Side-chain replacements in a minibinder against a Lokiarchaeota OB domain-containing protein

The binder covers a surface formed by a helix, neighboring strands and loops of an OB domain-containing protein from Candidatus Lokiarchaeota. All structures and outcomes here are model predictions, and nothing has been measured.

Target sequence: MSNHYAKQRIVKEITNDDERIQVTGYIKNRIDNENIMLDDKTGEVKVKLIKIDDFNFKENDLINVIGDLELQSNGEKVINADIIQDMNKLNFEYYQKLYKLKKEFDK

Starting binder, 90 residues: MSKKLTKEELRQLILIEMADILANFGVITEKTYIKLLKAIVEGDDKAQKKLMKKLKKLFKKFKKKSKKGKKYGVDYVYKIVNKLVELVEE

The predicted pose of the binder on its target:
């Protein structure tokens, strides 16, 4: 089922086993009308926008990308986004540090 | 000189973690989580205080329903966020 809760990830920890994920990061650049590169300071990931009706974000906007992980034929991991959220009012540094701390705290 | 979390930034982090836990354990749906995240990030002080009350009520229900609600409750959220504050303010 494709509608289960999206698991929070940082780019460097995305695995082939991930299904529905969310990644928060900065738009590094627009690749074309249907693709962006997202940089969350741990890595870069391509995001498909084909399901997004109105993409009104620009380079360096902070966004949360929710969607399904796709493995491309070249082995590249791509997020097929169906939800984009404006996160520009988020304190990203602390948000990401909290994510990393949660991982250690639950051990 | 050293960057401190403002009260609003701290509350934002607490609310986000609360929403994540509730969604992860099925107390709220993904649709509800998405709406909450938007409200938390975009909300002013008044809106965030209202959301805090709302999410605390959901945590009371979560606590009654399961061992997971007793372990991953409001006290757990504050413990993690307080640990983050310690690490940042060193």
């Amino acid at each position: 089922m494709s509608n289960h809760y999206a698991k929070q990830r940082i780019v460097k920890e995305i695995t082939n086993d991930d299904e529905r994920i969310q990644v928060t990061g900065y738009i590094k650049n627009r690749i074309d009308n249907e693709n962006i590169m997202l940089d969350d300071k741990t890595g870069e990931v391509k995001v498909k926008l084909i399901k997004i009706d109105d993409f009104n974000f620009k380079e360096n906007d902070l966004i949360n990308v929710i969607g399904d992980l796709e493995l491309q034929s070249n082995g590249e991991k791509v997020i097929n986004a169906d939800i984009i959220q404006d996160m520009n009012k988020l304190n990203f540094e602390y948000y990401q540090k909290l994510y990393k701390l949660k991982k250690e705290f639950d051990k | 000189m050293s960057k401190k979390l403002t009260k609003e930034e701290l509350r934002q982090l607490i609310l986000i973690e609360m929403a994540d836990i509730l969604a992860n354990f099925g107390v709220i749906t993904e649709k509800t989580y998405i709406k909450l995240l938007k409200a938390i990030v975009e909300g002013d002080d008044k809106a965030q205080k209202k959301l805090m009350k709302k999410l605390k009520k959901l945590f009371k229900k979560f606590k009654k329903k399961s061992k997971k609600g007793k372990k991953y409750g409001v006290d757990y959220v504050y413990k993690i966020v307080n640990k983050l504050v310690e690490l940042v303010e060193e």

Binder helices 1 and 5 lie along the target helix spanning Y94 to D106, while helix 2 crosses the strands and the loop containing M87. Below, "position" always refers to the binder, and names such as Y94 belong to the target unless marked otherwise. Each variant is built on and compared with the baseline, the best design so far.

(1) The replacements are K to W at position 3, Q to Y at 12 and Y to I at 72. The lysine makes a backbone hydrogen bond with Y94, the glutamine bonds to the K89 and N91 backbone, and the tyrosine grazes D106. The variant ranks far worse. Tryptophan meets K97, and the new tyrosine keeps only a contact with L90, suggesting that bulk cannot substitute for glutamine's amide.

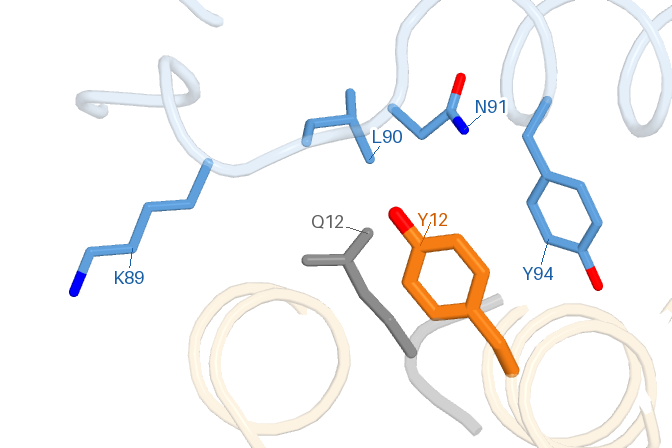
Q to Y at position 12 near K89, L90 and N91, with the old side chain gray, the new one orange and target residues blue. The close-ups each come from a single predicted structure, whose polar contacts are dashed; the text follows the consensus of the predictions, so the two can differ.

(2) L to M at position 5 alters a loop residue resting on Y94, and E to N at 42 removes a charge near D86. The pair is computed to be favorable and becomes the baseline. Methionine stays on Y94, which binder E9 now also touches. Relief of repulsion between acids may contribute, although the two effects cannot be separated.

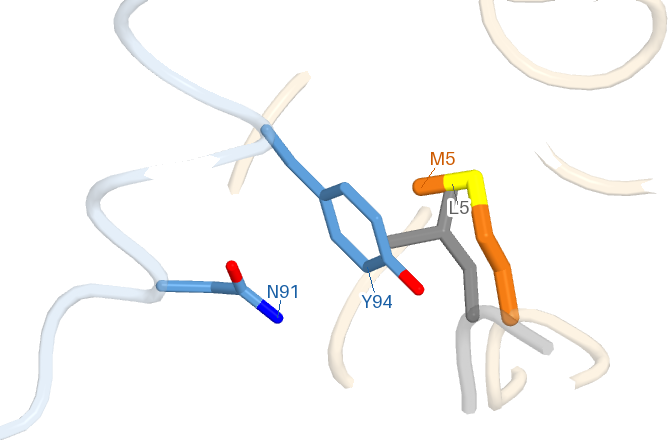
L to M at position 5, beside N91 and Y94.

(3) This variant combines Y to F at position 33, I to K at 34 and L to K at 87. The original residues contact Y5 and Q22, I66 and I83, and L101, respectively. The combination is predicted to weaken binding. Phenylalanine lacks the hydroxyl that bonded to Q22, lysine at 34 leaves I66, and both new charges sit against nonpolar side chains, all plausible costs.

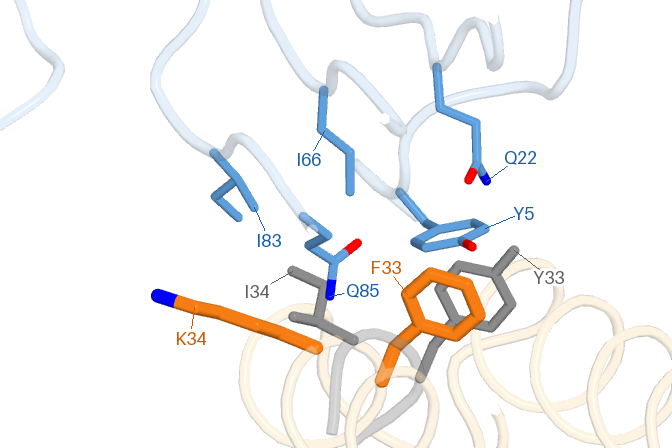
Y to F at position 33 and I to K at 34, with Y5, Q22, I66 and I83.

(4) Helix 5 receives I to V at position 80, V to W at 81 and L to W at 84. The old residues all reach L98, with 80 also on K102 and F105, and 84 on Y94 and K97. The result is computed to be strongly unfavorable. Valine retains only F105, and none of the new residues reaches L98. Mismatched sizes probably disturb the fit between helices.

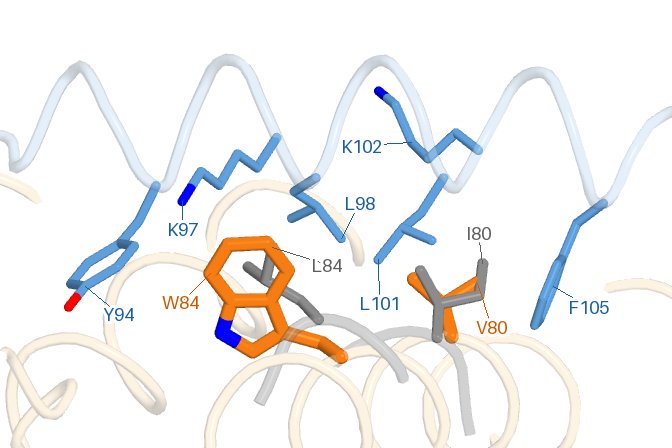
I to V at position 80 and L to W at 84, facing Y94, L98 and F105.

(5) L to R at position 13 and L to G at 87 replace leucines lying against Y94 and L98, and against L101, respectively. This variant ranks much worse. Arginine shifts from Y94 to Y95, glycine makes no stable contact, and binder I16 loses Y95. The likely problem is a charge within a hydrophobic patch, together with lost cover for L101.

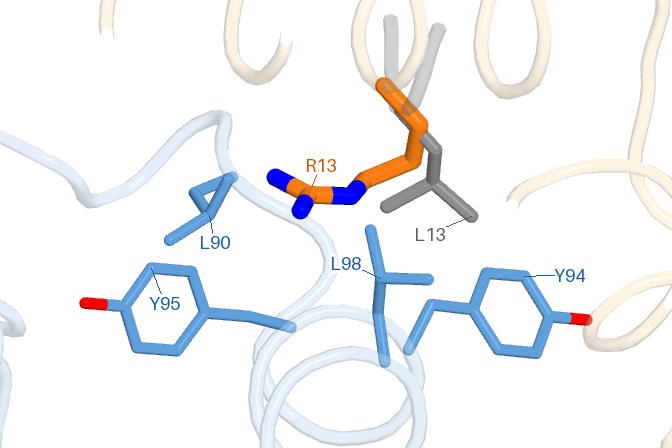
L to R at position 13, among Y94, Y95 and L98.

(6) Next come A to D at position 23, L to D at 37 and L to F at 84, where the baseline touches Y5, M87 and the Y94–L98 stretch, respectively. These are predicted to be very harmful. The model cannot place the binder reliably, so new contacts are unknown. Burying aspartate against M87 would be costly in principle.

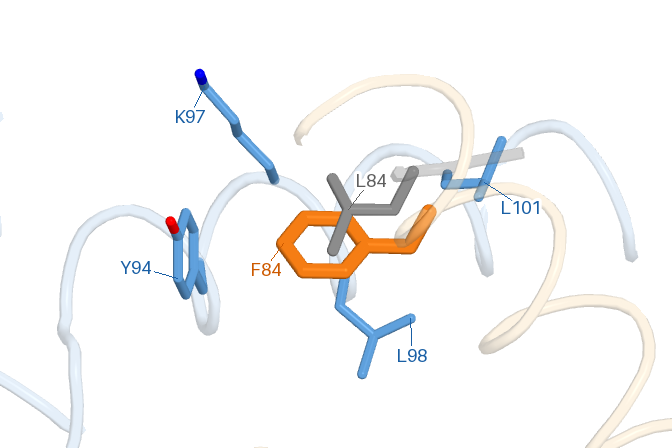
L to F at position 84, with Y94, K97, L98 and L101.

(7) Y to V at position 33 removes the ring that contacts Y5 and Q22, and V to L at 41 enlarges a residue nestled against M87, K89 and L90. The ranking is far worse. No dependable binding mode emerges, perhaps because valine cannot bond to Q22 or because leucine crowds the loop.

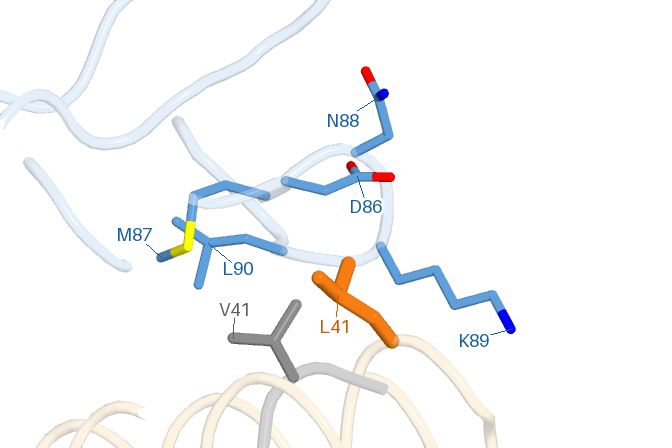
V to L at position 41, overlaid on the baseline pose near M87, K89 and L90.

(8) V to Q at position 41 changes the same loop contact, while L to I at 84 changes the residue on Y94, K97 and L98. Together they are computed to be unfavorable. Isoleucine adds L101, but glutamine keeps only M87, and binder Q12 loses its backbone bonds to K89 and N91. A longer side chain at 41 may unsettle this region.

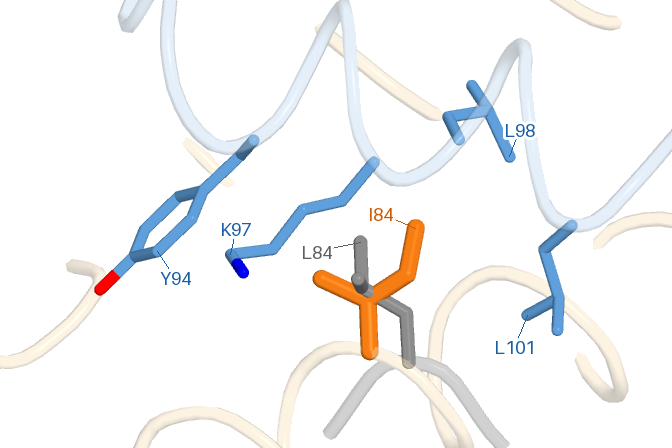
L to I at position 84, with Y94, K97, L98 and L101.

(9) L to F at position 37, which touches M87, accompanies Y to R at 72, which skims D106. The variant is predicted to weaken binding greatly. Phenylalanine additionally reaches N64 and Y95, yet binder Q12 again loses its backbone bonds and binder L84 leaves Y94. The larger ring may gain local contacts by displacing others.

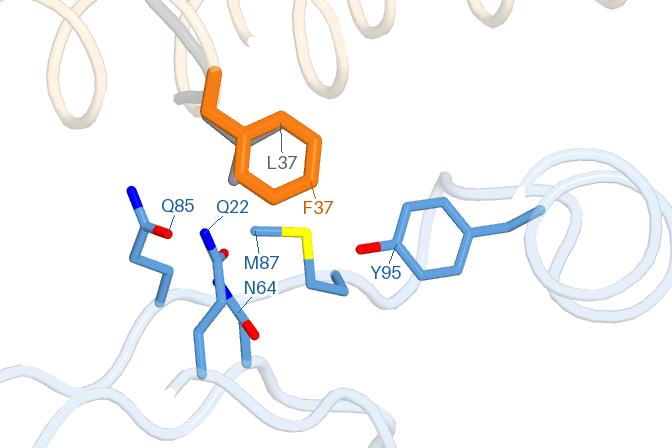
L to F at position 37, near N64, M87 and Y95.

(10) The replacements are E to K at position 9, I to A at 16 and V to T at 81. Glutamate bonds to N91 and touches Y94, isoleucine meets Y95, and valine brushes L98. The effect is computed to be highly unfavorable. The binder's placement is uncertain; charge reversal and reduced hydrophobic bulk are both possible causes.

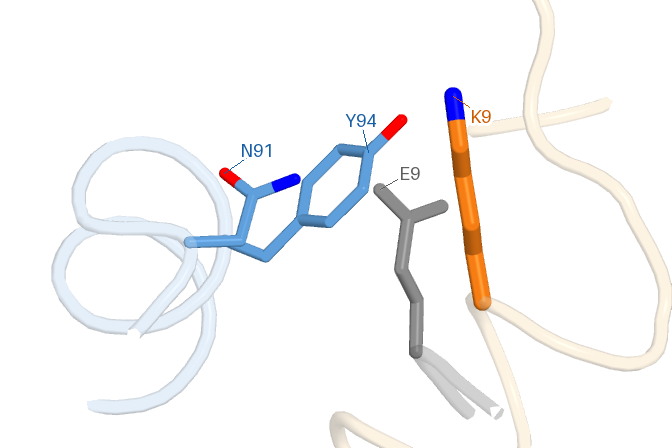
E to K at position 9, beside N91 and Y94.

(11) M to L at position 5 restores the starting residue on Y94. It comes with I to L at 28, which has no stable target contact, and K to E at 83, which lies along L101 and F105. The variant ranks far worse. These positions keep their partners, although binder E9 leaves Y94; the contacts do not explain so large a drop.

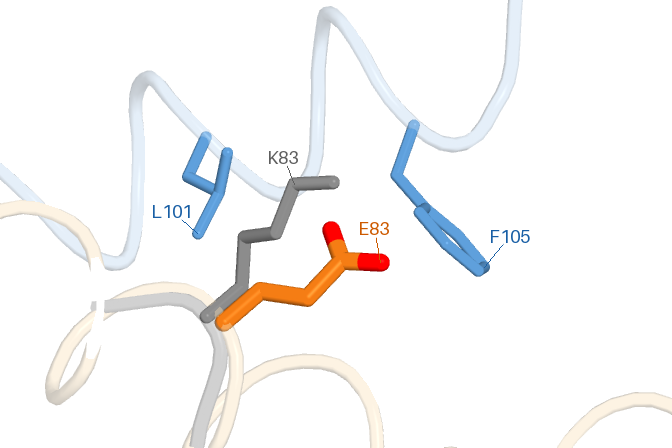
K to E at position 83, with L101 and F105.

(12) Here the changes are L to K at position 13, A to S at 23 and G to K at 26. The old residues meet Y94 and L98, Y5, and marginally N3, respectively. The set is predicted to be very harmful. No trustworthy complex is obtained. As with arginine, a charge at 13 probably suits the hydrophobic surface poorly.

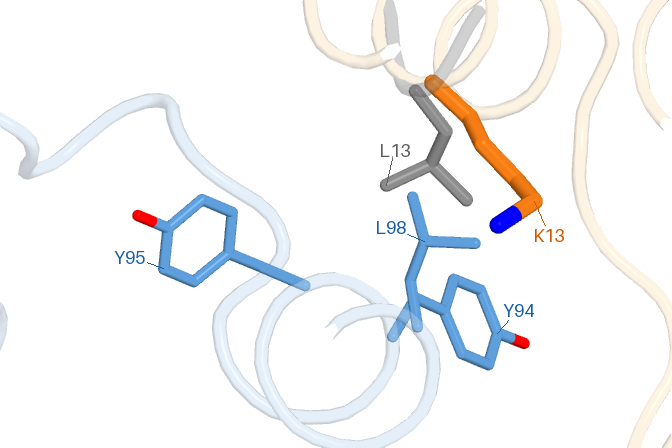
L to K at position 13, overlaid on the baseline pose with Y94, Y95 and L98.

(13) E to D at position 9 shortens the partner of N91, I to P at 16 replaces the partner of Y95, and G to V at 26 alters a loop near N3. This ranks much worse. The docking is unresolved, but proline would be expected to disrupt helix 1, and valine may strain the loop.

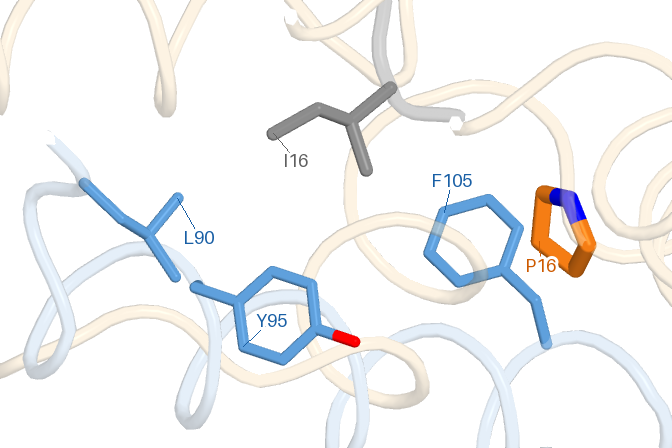
I to P at position 16, overlaid on the baseline pose near L90, Y95 and F105.

(14) M to L at position 5 and L to I at 84, both contacting Y94, recur with L to I at 51, away from the interface. The outcome is computed to be unfavorable. Isoleucine at 84 again adds L101, but binder L13 loses L98 and binder Y76 its bond to D106. Binder E9 leaves Y94, as in variant 11, hinting that methionine at 5 helps support that contact.

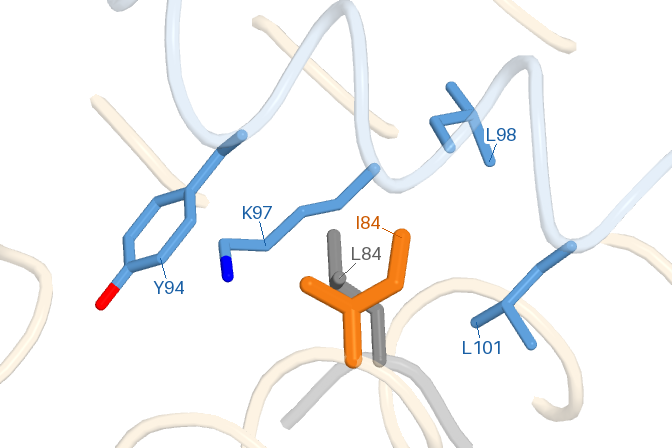
L to I at position 84, facing Y94, K97, L98 and L101.

(15) This variant carries D to L at position 20, N to K at 24 and I to V at 34. Aspartate bonds to Y5 and pairs with K102, asparagine touches Y5, and isoleucine contacts I66, I83 and Q85. The combination is predicted to strengthen binding and becomes the baseline. Leucine meets Q8, lysine lies on Y5, and valine fits against I83 and Q85. Several polar bonds disappear, so better packing may compensate, though no single replacement can be credited.

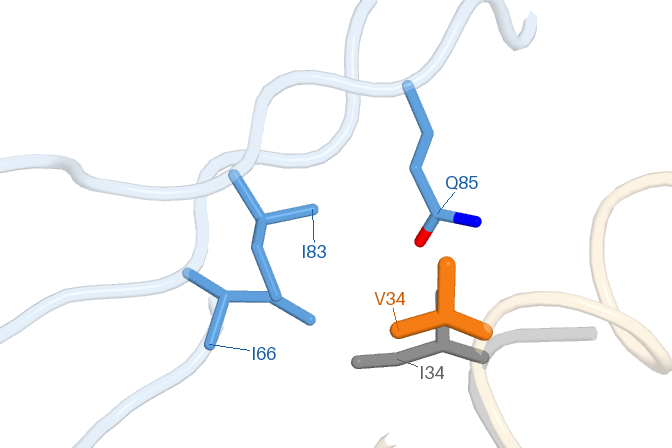
I to V at position 34, with I66, I83 and Q85.

(16) The replacements are E to P at position 30, Y to I at 33 and Y to L at 76. The originals form a salt bridge with R20 and hydrogen bonds with Q22 and D106, respectively. The variant ranks far worse. Its pose cannot be assigned with confidence, plausibly because none of the new side chains can make those polar interactions.

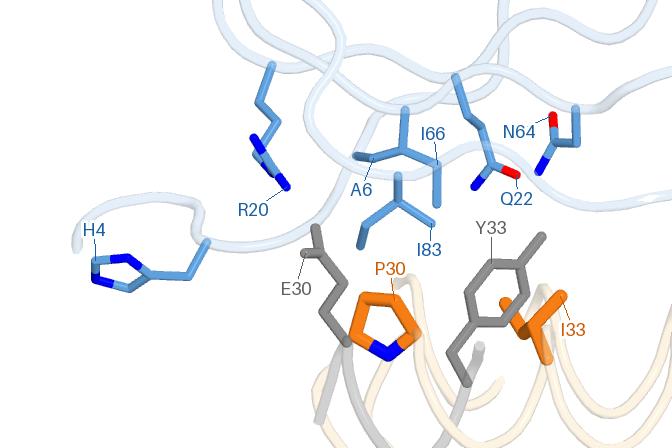
E to P at position 30 and Y to I at 33, overlaid on the baseline pose near R20 and Q22.

(17) K to N at position 24 reverts the residue on Y5. It is joined by K to P at 67, off the interface, and Y to A at 72, which grazes D106. The set is predicted to be harmful. Asparagine only brushes Y5, suggesting that lysine's longer chain covers the ring better, although proline may also distort helix 4.

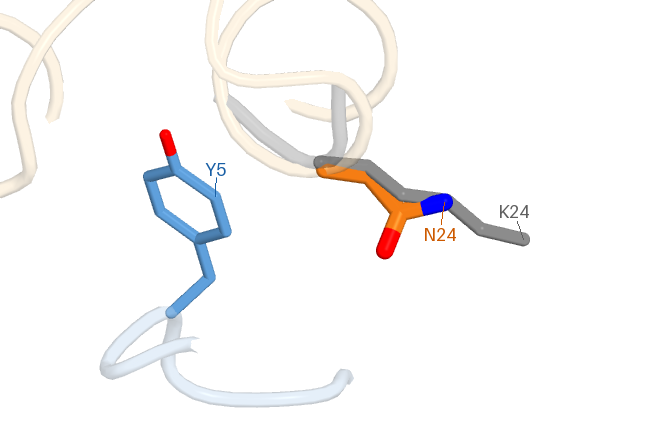
K to N at position 24, beside Y5.

(18) L to I at position 10 and A to I at 47 affect residues without stable target contacts, while I to L at 80 changes one touching L98, K102 and F105. The variant ranks better and is retained. Leucine also reaches L101, while binder L84 gives up L101 and binder K79 leaves F105. Leucine's shape may suit this face, but the other replacements could act through the binder's fold.

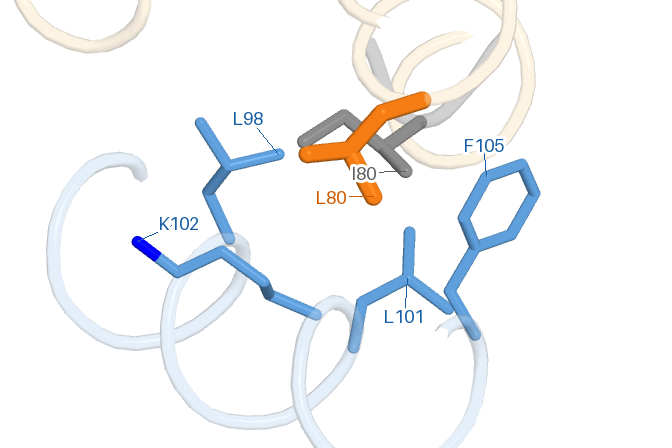
I to L at position 80, with L98, L101, K102 and F105.

The best design overall accumulates the replacements of variants 2, 15 and 18. It ranks far better than the start and has a confidently predicted interface.

Final sequence: MSKKMTKEEIRQLILIEMALILAKFGVITEKTYVKLLKAIVNGDDKIQKKLMKKLKKLFKKFKKKSKKGKKYGVDYVYKLVNKLVELVEE

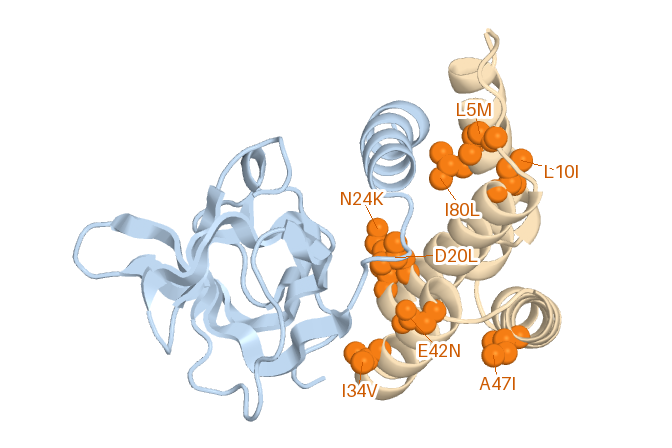
The final complex, with the target pale blue, the binder pale orange and side chains that differ from the start as orange spheres.

Because replacements were tested in groups, individual preferences remain inferences. The predictions favor medium-sized hydrophobic residues along the target helix: methionine at position 5, isoleucine at 16, and leucine at 13, 80, 84 and 87. Against the strands and the M87 loop, they favor valine at 34 and 41 and leucine at 37. Leucine at 20 and lysine at 24 cover Q8 and Y5.

Around this core, the favored designs keep polar partners: glutamate at 9 for N91, glutamine at 12 for the loop backbone, glutamates at 17 and 30 for K102 and R20, and tyrosines at 33 and 76 for Q22 and D106. They also have a neutral residue at 42, near D86. The predictions argue against charges at 13, 34 or 37, bulkier residues at 37, 41 or 84, proline within helices, and gaining contacts at the expense of the backbone hydrogen bonds made by position 12.